The binder, an antibody Fv, covers a patch of strands and loops on a GNAT family N-acetyltransferase. This surface combines exposed hydrophobic side chains, a glutamine-proline loop and a cluster of arginines.

Target: MNEHWQTSDWDLMDGETLLGRLTGYDVDQPRFLLRFAPTPAWEPIRPLFDAFAALRGPDPEGTAMMRVLRPIRDLGLTLVPAGGGTPLTEYILTIDGDEARLRY

Starting design: VH: QVQLVQSGAEVKKPGASVKVSCKASGYTFTQYWINWMRQAPGQGLEWMGWILLHKGLTTYADKFQGRVTFTLDTSISTAYMELSRLRSDDTAVYYCARLPYNLFDVEKHKWGQGTLVTVSS VL: DVVMTQSPLSLPVTLGQPASISCRSSQSLLDEDGENDLHWYLQKPGQSPQLLIYLAYNRAWGVPDRFSGSGSGTDFTLKISRVEAEDVGVYYCMQADSSPKTFGQGTKLEIK

The two are predicted to dock like this:
Amino acid sequence: MNEHWQTSDWDLMDGETLLGRLTGYDVDQPRFLLRFAPTPAWEPIRPLFDAFAALRGPDPEGTAMMRVLRPIRDLGLTLVPAGGGTPLTEYILTIDGDEARLRY
Amino acid sequence: QVQLVQSGAEVKKPGASVKVSCKASGYTFTQYWINWMRQAPGQGLEWMGWILLHKGLTTYADKFQGRVTFTLDTSISTAYMELSRLRSDDTAVYYCARLPYNLFDVEKHKWGQGTLVTVSS
Amino acid sequence: DVVMTQSPLSLPVTLGQPASISCRSSQSLLDEDGENDLHWYLQKPGQSPQLLIYLAYNRAWGVPDRFSGSGSGTDFTLKISRVEAEDVGVYYCMQADSSPKTFGQGTKLEIK
Repeated sequence: MNEHWQTSDWDLMDGETLLGRLTGYDVDQPRFLLRFAPTPAWEPIRPLFDAFAALRGPDPEGTAMMRVLRPIRDLGLTLVPAGGGTPLTEYILTIDGDEARLRY
Repeated sequence: QVQLVQSGAEVKKPGASVKVSCKASGYTFTQYWINWMRQAPGQGLEWMGWILLHKGLTTYADKFQGRVTFTLDTSISTAYMELSRLRSDDTAVYYCARLPYNLFDVEKHKWGQGTLVTVSS
Repeated sequence: DVVMTQSPLSLPVTLGQPASISCRSSQSLLDEDGENDLHWYLQKPGQSPQLLIYLAYNRAWGVPDRFSGSGSGTDFTLKISRVEAEDVGVYYCMQADSSPKTFGQGTKLEIK
């Protein structure tokens, strides 16, 4: 029943709208590894995360990475701990299908 | 604003143990990775492992497996590193640190000031 | 273990001139989420290491804009556009992608 705080579930929220649930299953510093279960509200958002997940090739000053991240940041999505607590607003989250990786 | 304050210098004999403390203050202790590093005199930096809060989950570099133990007392926001069966080549400055985890990690990364451990007869 | 190789190991620089330090990893540090888990530290004489650049490109709080990081995968560079007296010390790159986390050998920067 009880998950460790470090591997606990998160709700990915756009304001009051649930985009999907994240269930932690492993940790490997700096990464938390999670399963992603989307809601239908995820579909309009998914292309932004797909673009981030598809980033390839040399990016010597991080310019391409920041360009794909800015639209995601502008959404103001929050991660809400399933057990309660302060939402995260500063994090890096990648989602590729049902797999996610989190840093905070 | 985050600060990591370590315990003071120690002098030990070979075969003894040392326990270094690392107290966190400032921003909430919800970032639960504490890394331990050391630096022998005149040498480079060496990673010893990390501890994850609330889980007691640890990873130790192979070199230290069996001699090092990381613990945590969340009630006082303090991490500990204990190194046993000390040898003269364990003489080093020992550091605790929170490393940068994401590109927005402006104030949460920090190294402690270091703790000199001297092992001599 | 990921081996981090710095070049040069000794870097005498004339005050006000640029400096460049190379760091190479034995395997790519670029993971599937686009992050390069590569950090640059300066250890001034008698001090603990201080973060300059994190995740290859990002200046830490309070670090002057004359410091910059670049590179991806296995090859990374720290540049100082104009060296000042306060920049003296040993520079380390660090990979934090995989355990054990490993450091380069260090580059000692001195004013000549």

Binder residues carry H: for the heavy chain or L: for the light chain, and target residues have no prefix. Numbering runs sequentially along each chain, not by an antibody scheme. All structures and outcomes here are computed rather than measured, with each effect inferred from how a prediction model rates the interface.

The starting design is the first lead. Its H:W33, H:N35 and H:W50 surround Q29, CDR-H3 lies over I92, and light-chain aspartates pair with R31, R101 and R103.

## Mutant 1

H:Y101S, H:F104W and L:D97L leave predicted binding about the same. The serine trades tyrosine's contact with Q29 and P30 for a hydrogen bond to the Y104 backbone. The tryptophan keeps R73 and I92, reaches M66 and L69, and bonds to the Y91 backbone. The leucine retains a backbone hydrogen bond to R31 but cannot form the salt bridge. Gains and losses may cancel, and the edits are not kept.

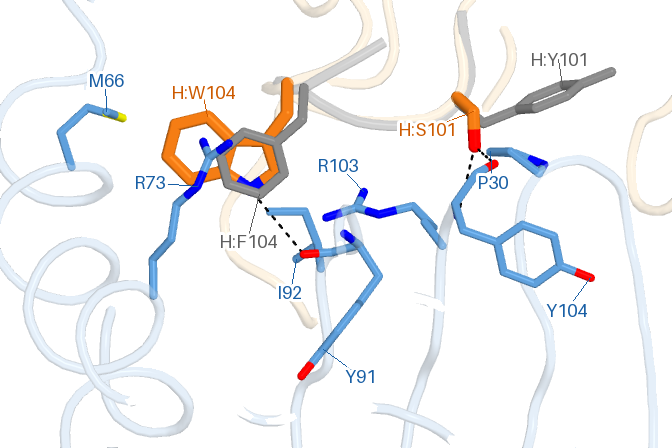
H:F104W and H:Y101S near M66, R73, I92 and Y104, with old side chains gray, new ones orange and target residues blue. Only one of the repeated predictions is pictured each time, with dashes for its possible hydrogen bonds; the description keeps to bonds found in a majority of the models.

## Mutant 2

With H:Y101W and L:Y57F, the Fv is predicted to bind more weakly. In the current lead, H:Y101 rests against Q29 and P30, while L:Y57 meets P60 and E61 and hydrogen-bonds to the D59 backbone. Tryptophan adds bulk and phenylalanine removes a hydroxyl, but the mutant cannot be placed reliably enough to show whether either matters.

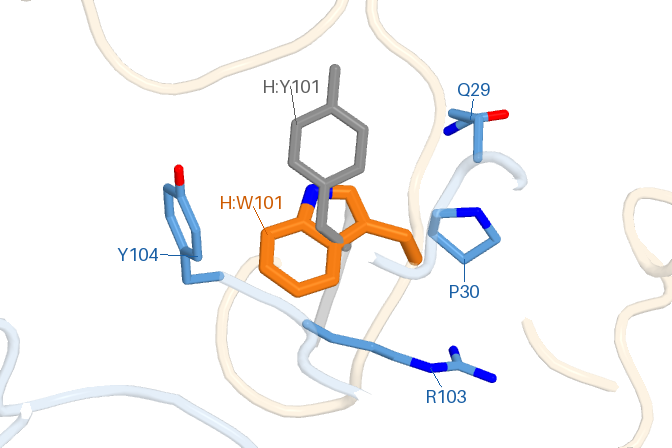
H:Y101W with Q29, P30, R103 and Y104.

## Mutant 3

The pair H:Y101D and H:N102Q is disfavored by the calculation. A charge replaces the ring beside Q29 and P30, and the amide side chain against I92 grows longer. The modelled pose is too uncertain for its contacts to explain the result.

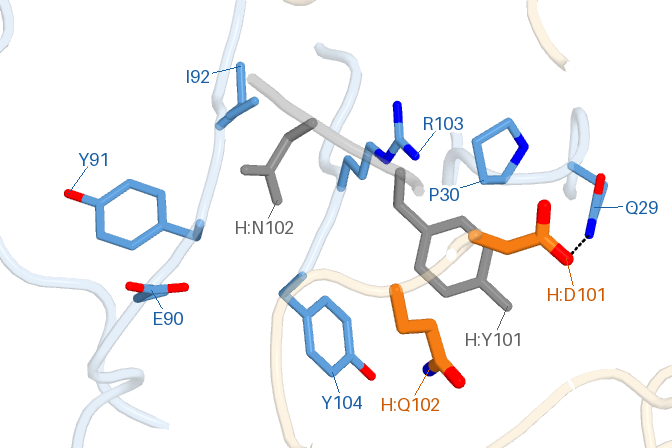
H:Y101D and H:N102Q with Q29, P30, I92 and Y104.

## Mutant 4

Together, H:L57K and L:K101F are predicted to boost binding. Where leucine only grazes V27, H:K57 lies along it and forms a salt bridge with D26. Lysine suits such a spot, offering both a hydrocarbon stem and a positive tip. L:F101 gives up a hydrogen bond to the Q29 backbone and sets its ring against that residue instead. Either edit could account for the gain, and both carry forward in the current lead.

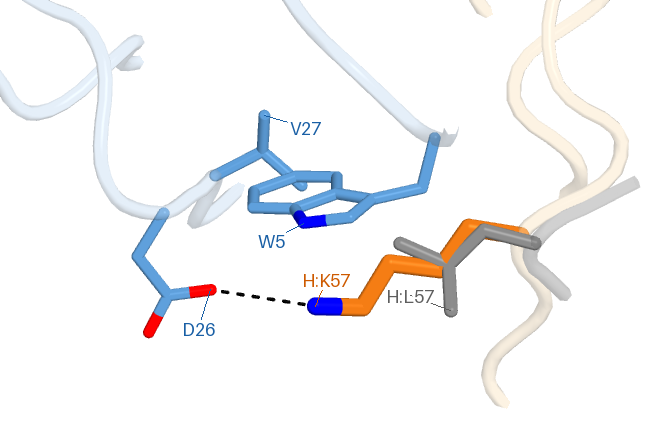
H:L57K with W5, D26 and V27.

## Mutant 5

The mutant carrying H:L53F, H:Y101S and H:L103P is predicted to bind more tightly. H:S101 leaves Q29 and P30, keeps the backbone hydrogen bond to R103, and adds a bond to the Y104 backbone. H:Y32 and H:N102 also settle against Y104. The proline touches I92 where leucine touches M65, and may stiffen CDR-H3. Position H:53 has no lasting contact before or after.

A closer fit around Y104 is a plausible cause, though the same serine brings no net gain in mutant 1. All three edits join the current lead.

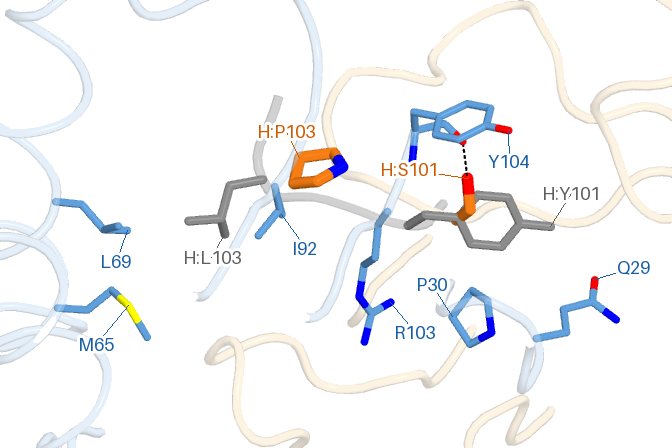
H:Y101S and H:L103P with Q29, M65, I92, R103 and Y104.

## Mutant 6

H:F104Y, L:D37M and L:D97W are predicted to diminish binding. The tyrosine exchanges contact with E90 for I92 and a hydrogen bond to R73. The methionine touches P30 but forfeits salt bridges to R31 and R103, and the tryptophan loses both the salt bridge and the backbone bond to R31. Stripping negative charge from beside the arginines probably outweighs the new contacts.

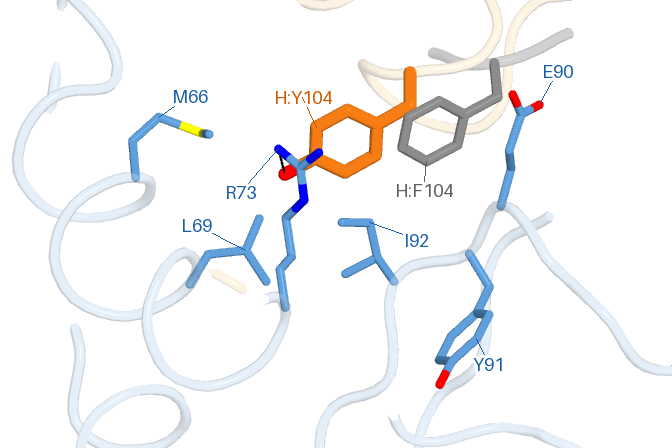
H:F104Y with R73, E90 and I92.

## Mutant 7

The calculation strongly disfavors H:S101F with L:D97Y. The phenylalanine puts a ring back against Q29 and P30, at the cost of the bond to the Y104 backbone. The tyrosine only skims R31, which the aspartate holds by charge and through its backbone, and L:D31 loses its salt bridge to R101. Aromatic bulk seems a poor substitute for these polar links.

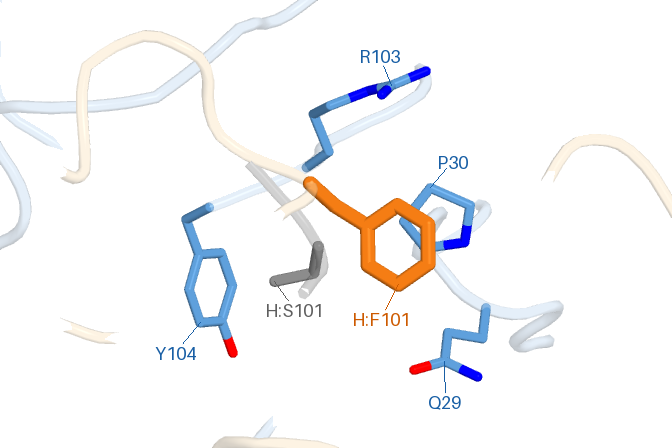
H:S101F with Q29, P30, R103 and Y104.

## Mutant 8

Predicted binding is essentially unchanged by H:Q31P and H:F104W. The proline sits against W5 and F32, where glutamine only brushes F32 and Y104. The tryptophan loses phenylalanine's contact with E90 and, unlike in mutant 1, finds no stable partner. The trade appears even, and the current lead stays.

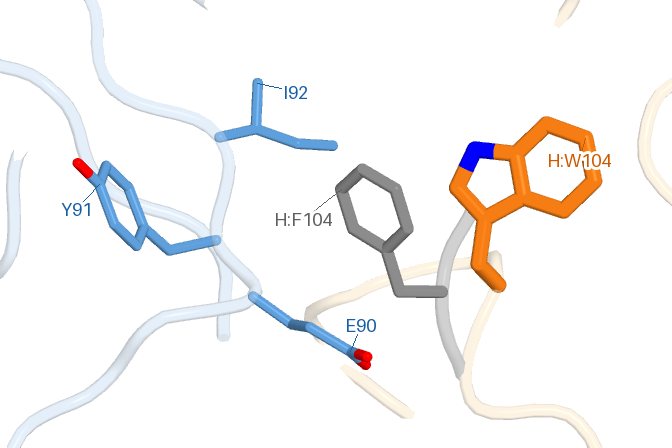
H:F104W with E90, Y91 and I92.

## Mutant 9

With H:W50Q and H:S101W, the Fv is predicted to bind much more weakly. The glutamine hardly reaches Q29, which the original indole ring contacts, and H:W101 loses the hydrogen bonds to R103 and Y104. The binder shifts, and the links from H:N35 to Q29 and from H:K57 to D26 break. Lost packing at one site and crowding at the other could both contribute.

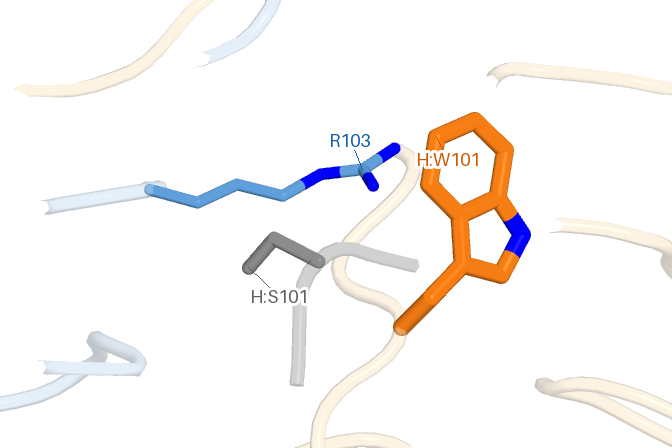
H:S101W near R103, with the old binder laid onto the new pose.

## Mutant 10

H:S101T and L:E35D are predicted to diminish binding. The threonine keeps the bond to the Y104 backbone and touches P30, but loses the backbone bond to R103. The shorter acid gains a salt bridge to R103 while leaving I92, and H:W33 comes off V27. Even conservative edits may disturb the fit by more than a new charge pair repays.

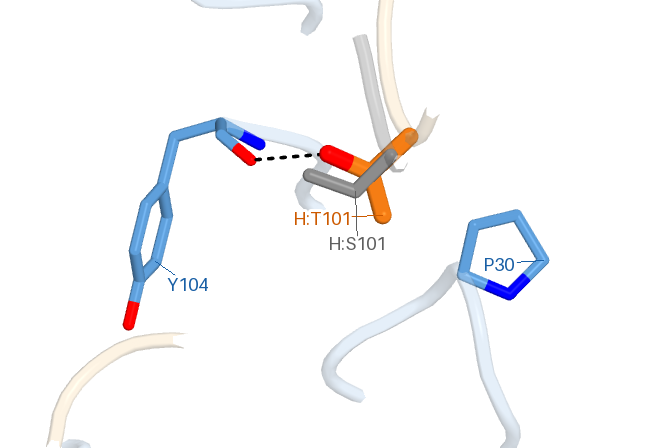
H:S101T with P30 and Y104.

## Mutant 11

The combination of L:D33I and L:F101V is disfavored by the calculation. The isoleucine stays against I92 and R103 and reaches F52, but has no charge to pair with R103. The valine, much smaller than phenylalanine, scarcely meets Q29. The pose moves and H:S101 loses its bond to Y104, so the added hydrophobic contact seems too little compensation.

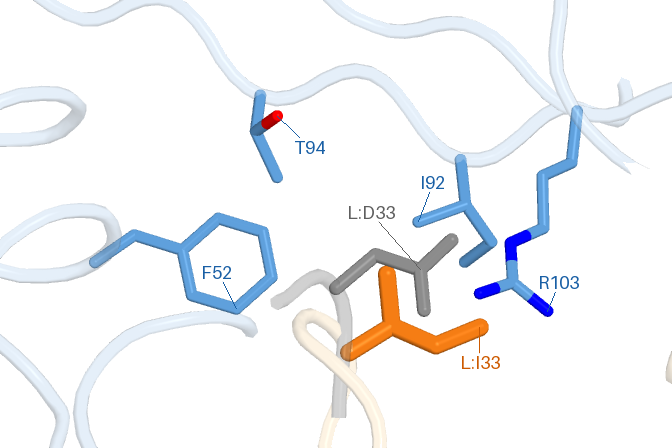
L:D33I with F52, I92, T94 and R103.

## Mutant 12

H:K57Q and L:D37N give a mutant predicted to bind more weakly. Each swaps a charge for a neutral amide, removing the salt bridge to D26 on the heavy side and those to R31 and R103 on the light side. Only glancing contacts remain at both positions, which suggests that polarity alone cannot replace charge at one or both.

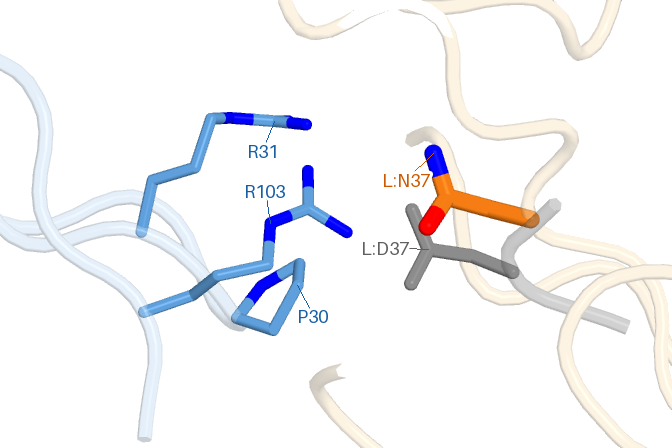
L:D37N with P30, R31 and R103.

## Mutant 13

H:W33N and H:L99T are predicted to diminish binding sharply. The tryptophan spans V27, Q29, P30 and F32, whereas asparagine offers only a hydrogen bond to Q29, and H:N35 loses its own bond there. Position H:99 goes from faint contact with Q29 to nothing persistent. Loss of the broad ring is the likelier cause, although the leucine could also support the shape of CDR-H3.

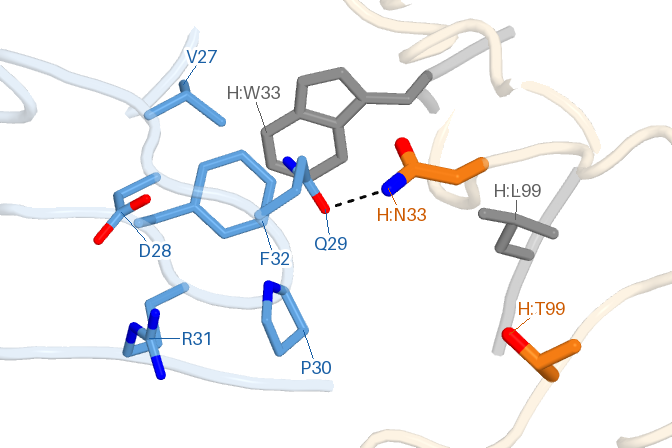
H:W33N and H:L99T with V27, Q29, P30 and F32.

## Mutant 14

Carrying H:W33R and H:H54M, the Fv is predicted to bind far more weakly. The arginine bonds to the P30 backbone but does not reproduce tryptophan's hydrophobic cover. The methionine meets W10, abandoning histidine's contact with W5 and hydrogen bond to T7. The binder also shifts, bringing H:D105 near E90, where like charges probably repel. As in mutant 13, a hydrogen bond appears not to make up for the ring.

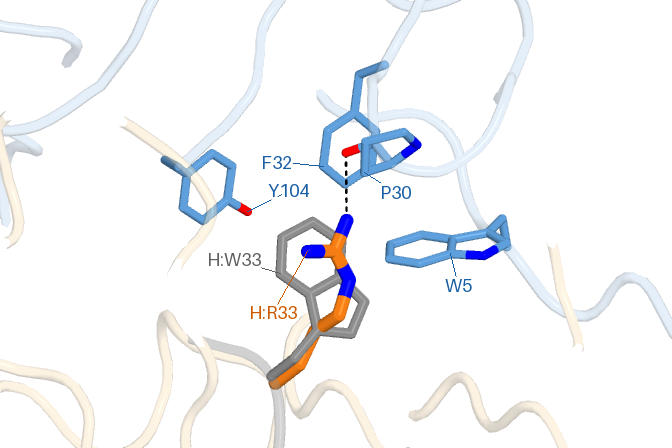
H:W33R near W5, P30, F32 and Y104, with the old binder laid onto the new pose.

## Mutant 15

The calculation disfavors the set H:L52V, H:H54T and H:F104Y. The leucine fits among W5, V27 and F32, while valine just grazes V27. The threonine loses histidine's hold on W5 and T7. The tyrosine keeps E90, adds Y91 and again bonds to R73, but the shorter CDR-H2 side chains plausibly give up more than it gains.

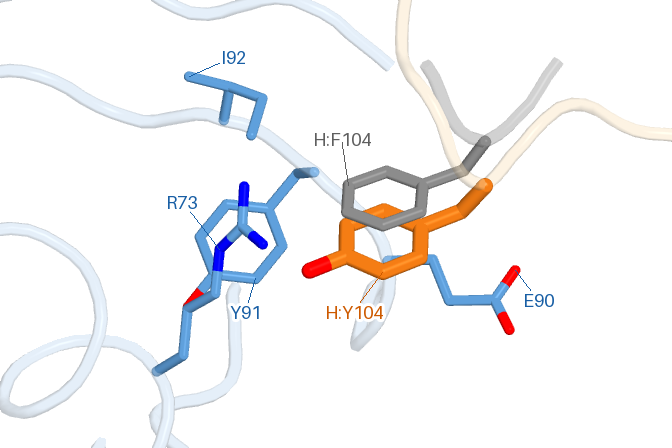
H:F104Y with R73, E90, Y91 and I92.

## Mutant 16

L:D33T with L:F101M is predicted to diminish binding greatly. The threonine loses the R103 salt bridge and only skims M65 and I92, and the flexible methionine does not hold the ring's place against Q29. Mutant 11 alters the same positions at less cost, perhaps because its isoleucine preserves packing that threonine does not.

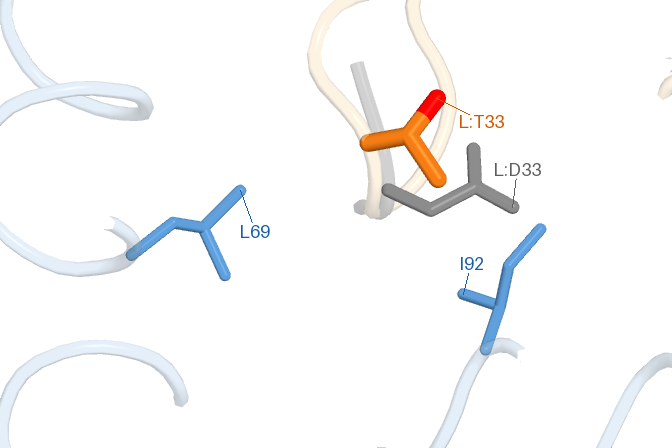
L:D33T near L69 and I92, with the old binder laid onto the new pose.

## Mutant 17

H:W50N, H:K55N and L:F101Y are strongly disfavored by the calculation. H:N50 and L:Y101 both replace packing against Q29 with hydrogen bonds to it, while H:N35 loses its bond there. H:N55 touches W5 in place of lysine's salt bridge with E3. Q29 may be better served by aromatic walls than by extra polar partners, though the lost charge pair could matter too.

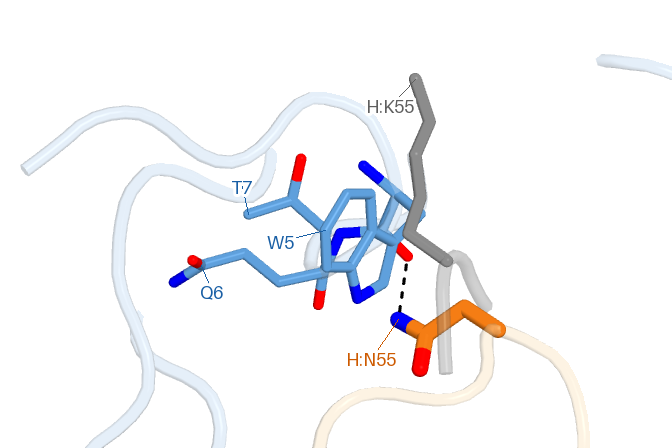
H:K55N near W5, Q6 and T7, with the old binder laid onto the new pose.

## The final design

The best design overall is mutant 5, which carries H:L53F, H:L57K, H:Y101S, H:L103P and L:K101F. It is predicted to bind much more tightly than the starting design, and its interface is modelled with moderate confidence.

Final sequence: VH: QVQLVQSGAEVKKPGASVKVSCKASGYTFTQYWINWMRQAPGQGLEWMGWILFHKGKTTYADKFQGRVTFTLDTSISTAYMELSRLRSDDTAVYYCARLPSNPFDVEKHKWGQGTLVTVSS VL: DVVMTQSPLSLPVTLGQPASISCRSSQSLLDEDGENDLHWYLQKPGQSPQLLIYLAYNRAWGVPDRFSGSGSGTDFTLKISRVEAEDVGVYYCMQADSSPFTFGQGTKLEIK

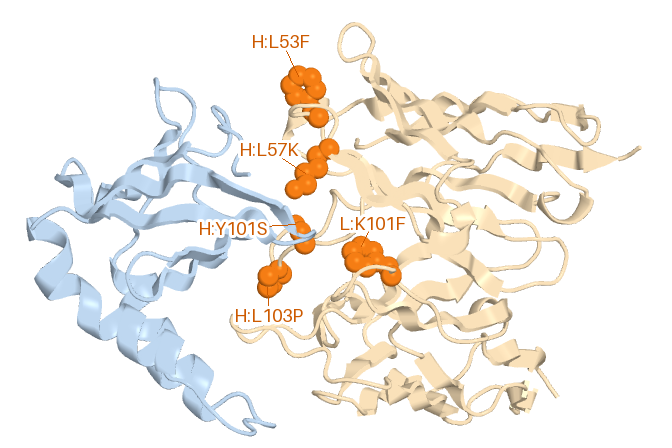
The whole final complex, with the target pale blue, the binder pale orange and side chains that differ from the start as orange spheres.

## What this target wants

Every mutant combines edits, so preferences at single positions are inferences. Around V27, Q29, P30 and F32, the predictions favor broad hydrophobic cover from H:W33, H:W50, H:L52 and L:F101, with H:N35 supplying a hydrogen bond to Q29. Alongside, H:H54 fits against W5 and T7.

They also favor complementary charge. L:D31, L:D33, L:D37 and L:D97 face the cluster of R31, R101 and R103, while H:K55 and H:K57 pair with E3 and D26. The charge on L:D97 may be dispensable, since a mutant with leucine there holds level.

In CDR-H3, the favored arrangement is a small serine at H:101, bonding to R103 and Y104, together with proline at H:103 against I92. Position H:104 appears to accept phenylalanine or tryptophan.

The predictions argue against neutralizing the CDR-L1 aspartates, returning bulk to H:101, shortening the CDR-H2 side chains beside W5 and V27, or trading the aromatic packing around Q29 for extra hydrogen bonds.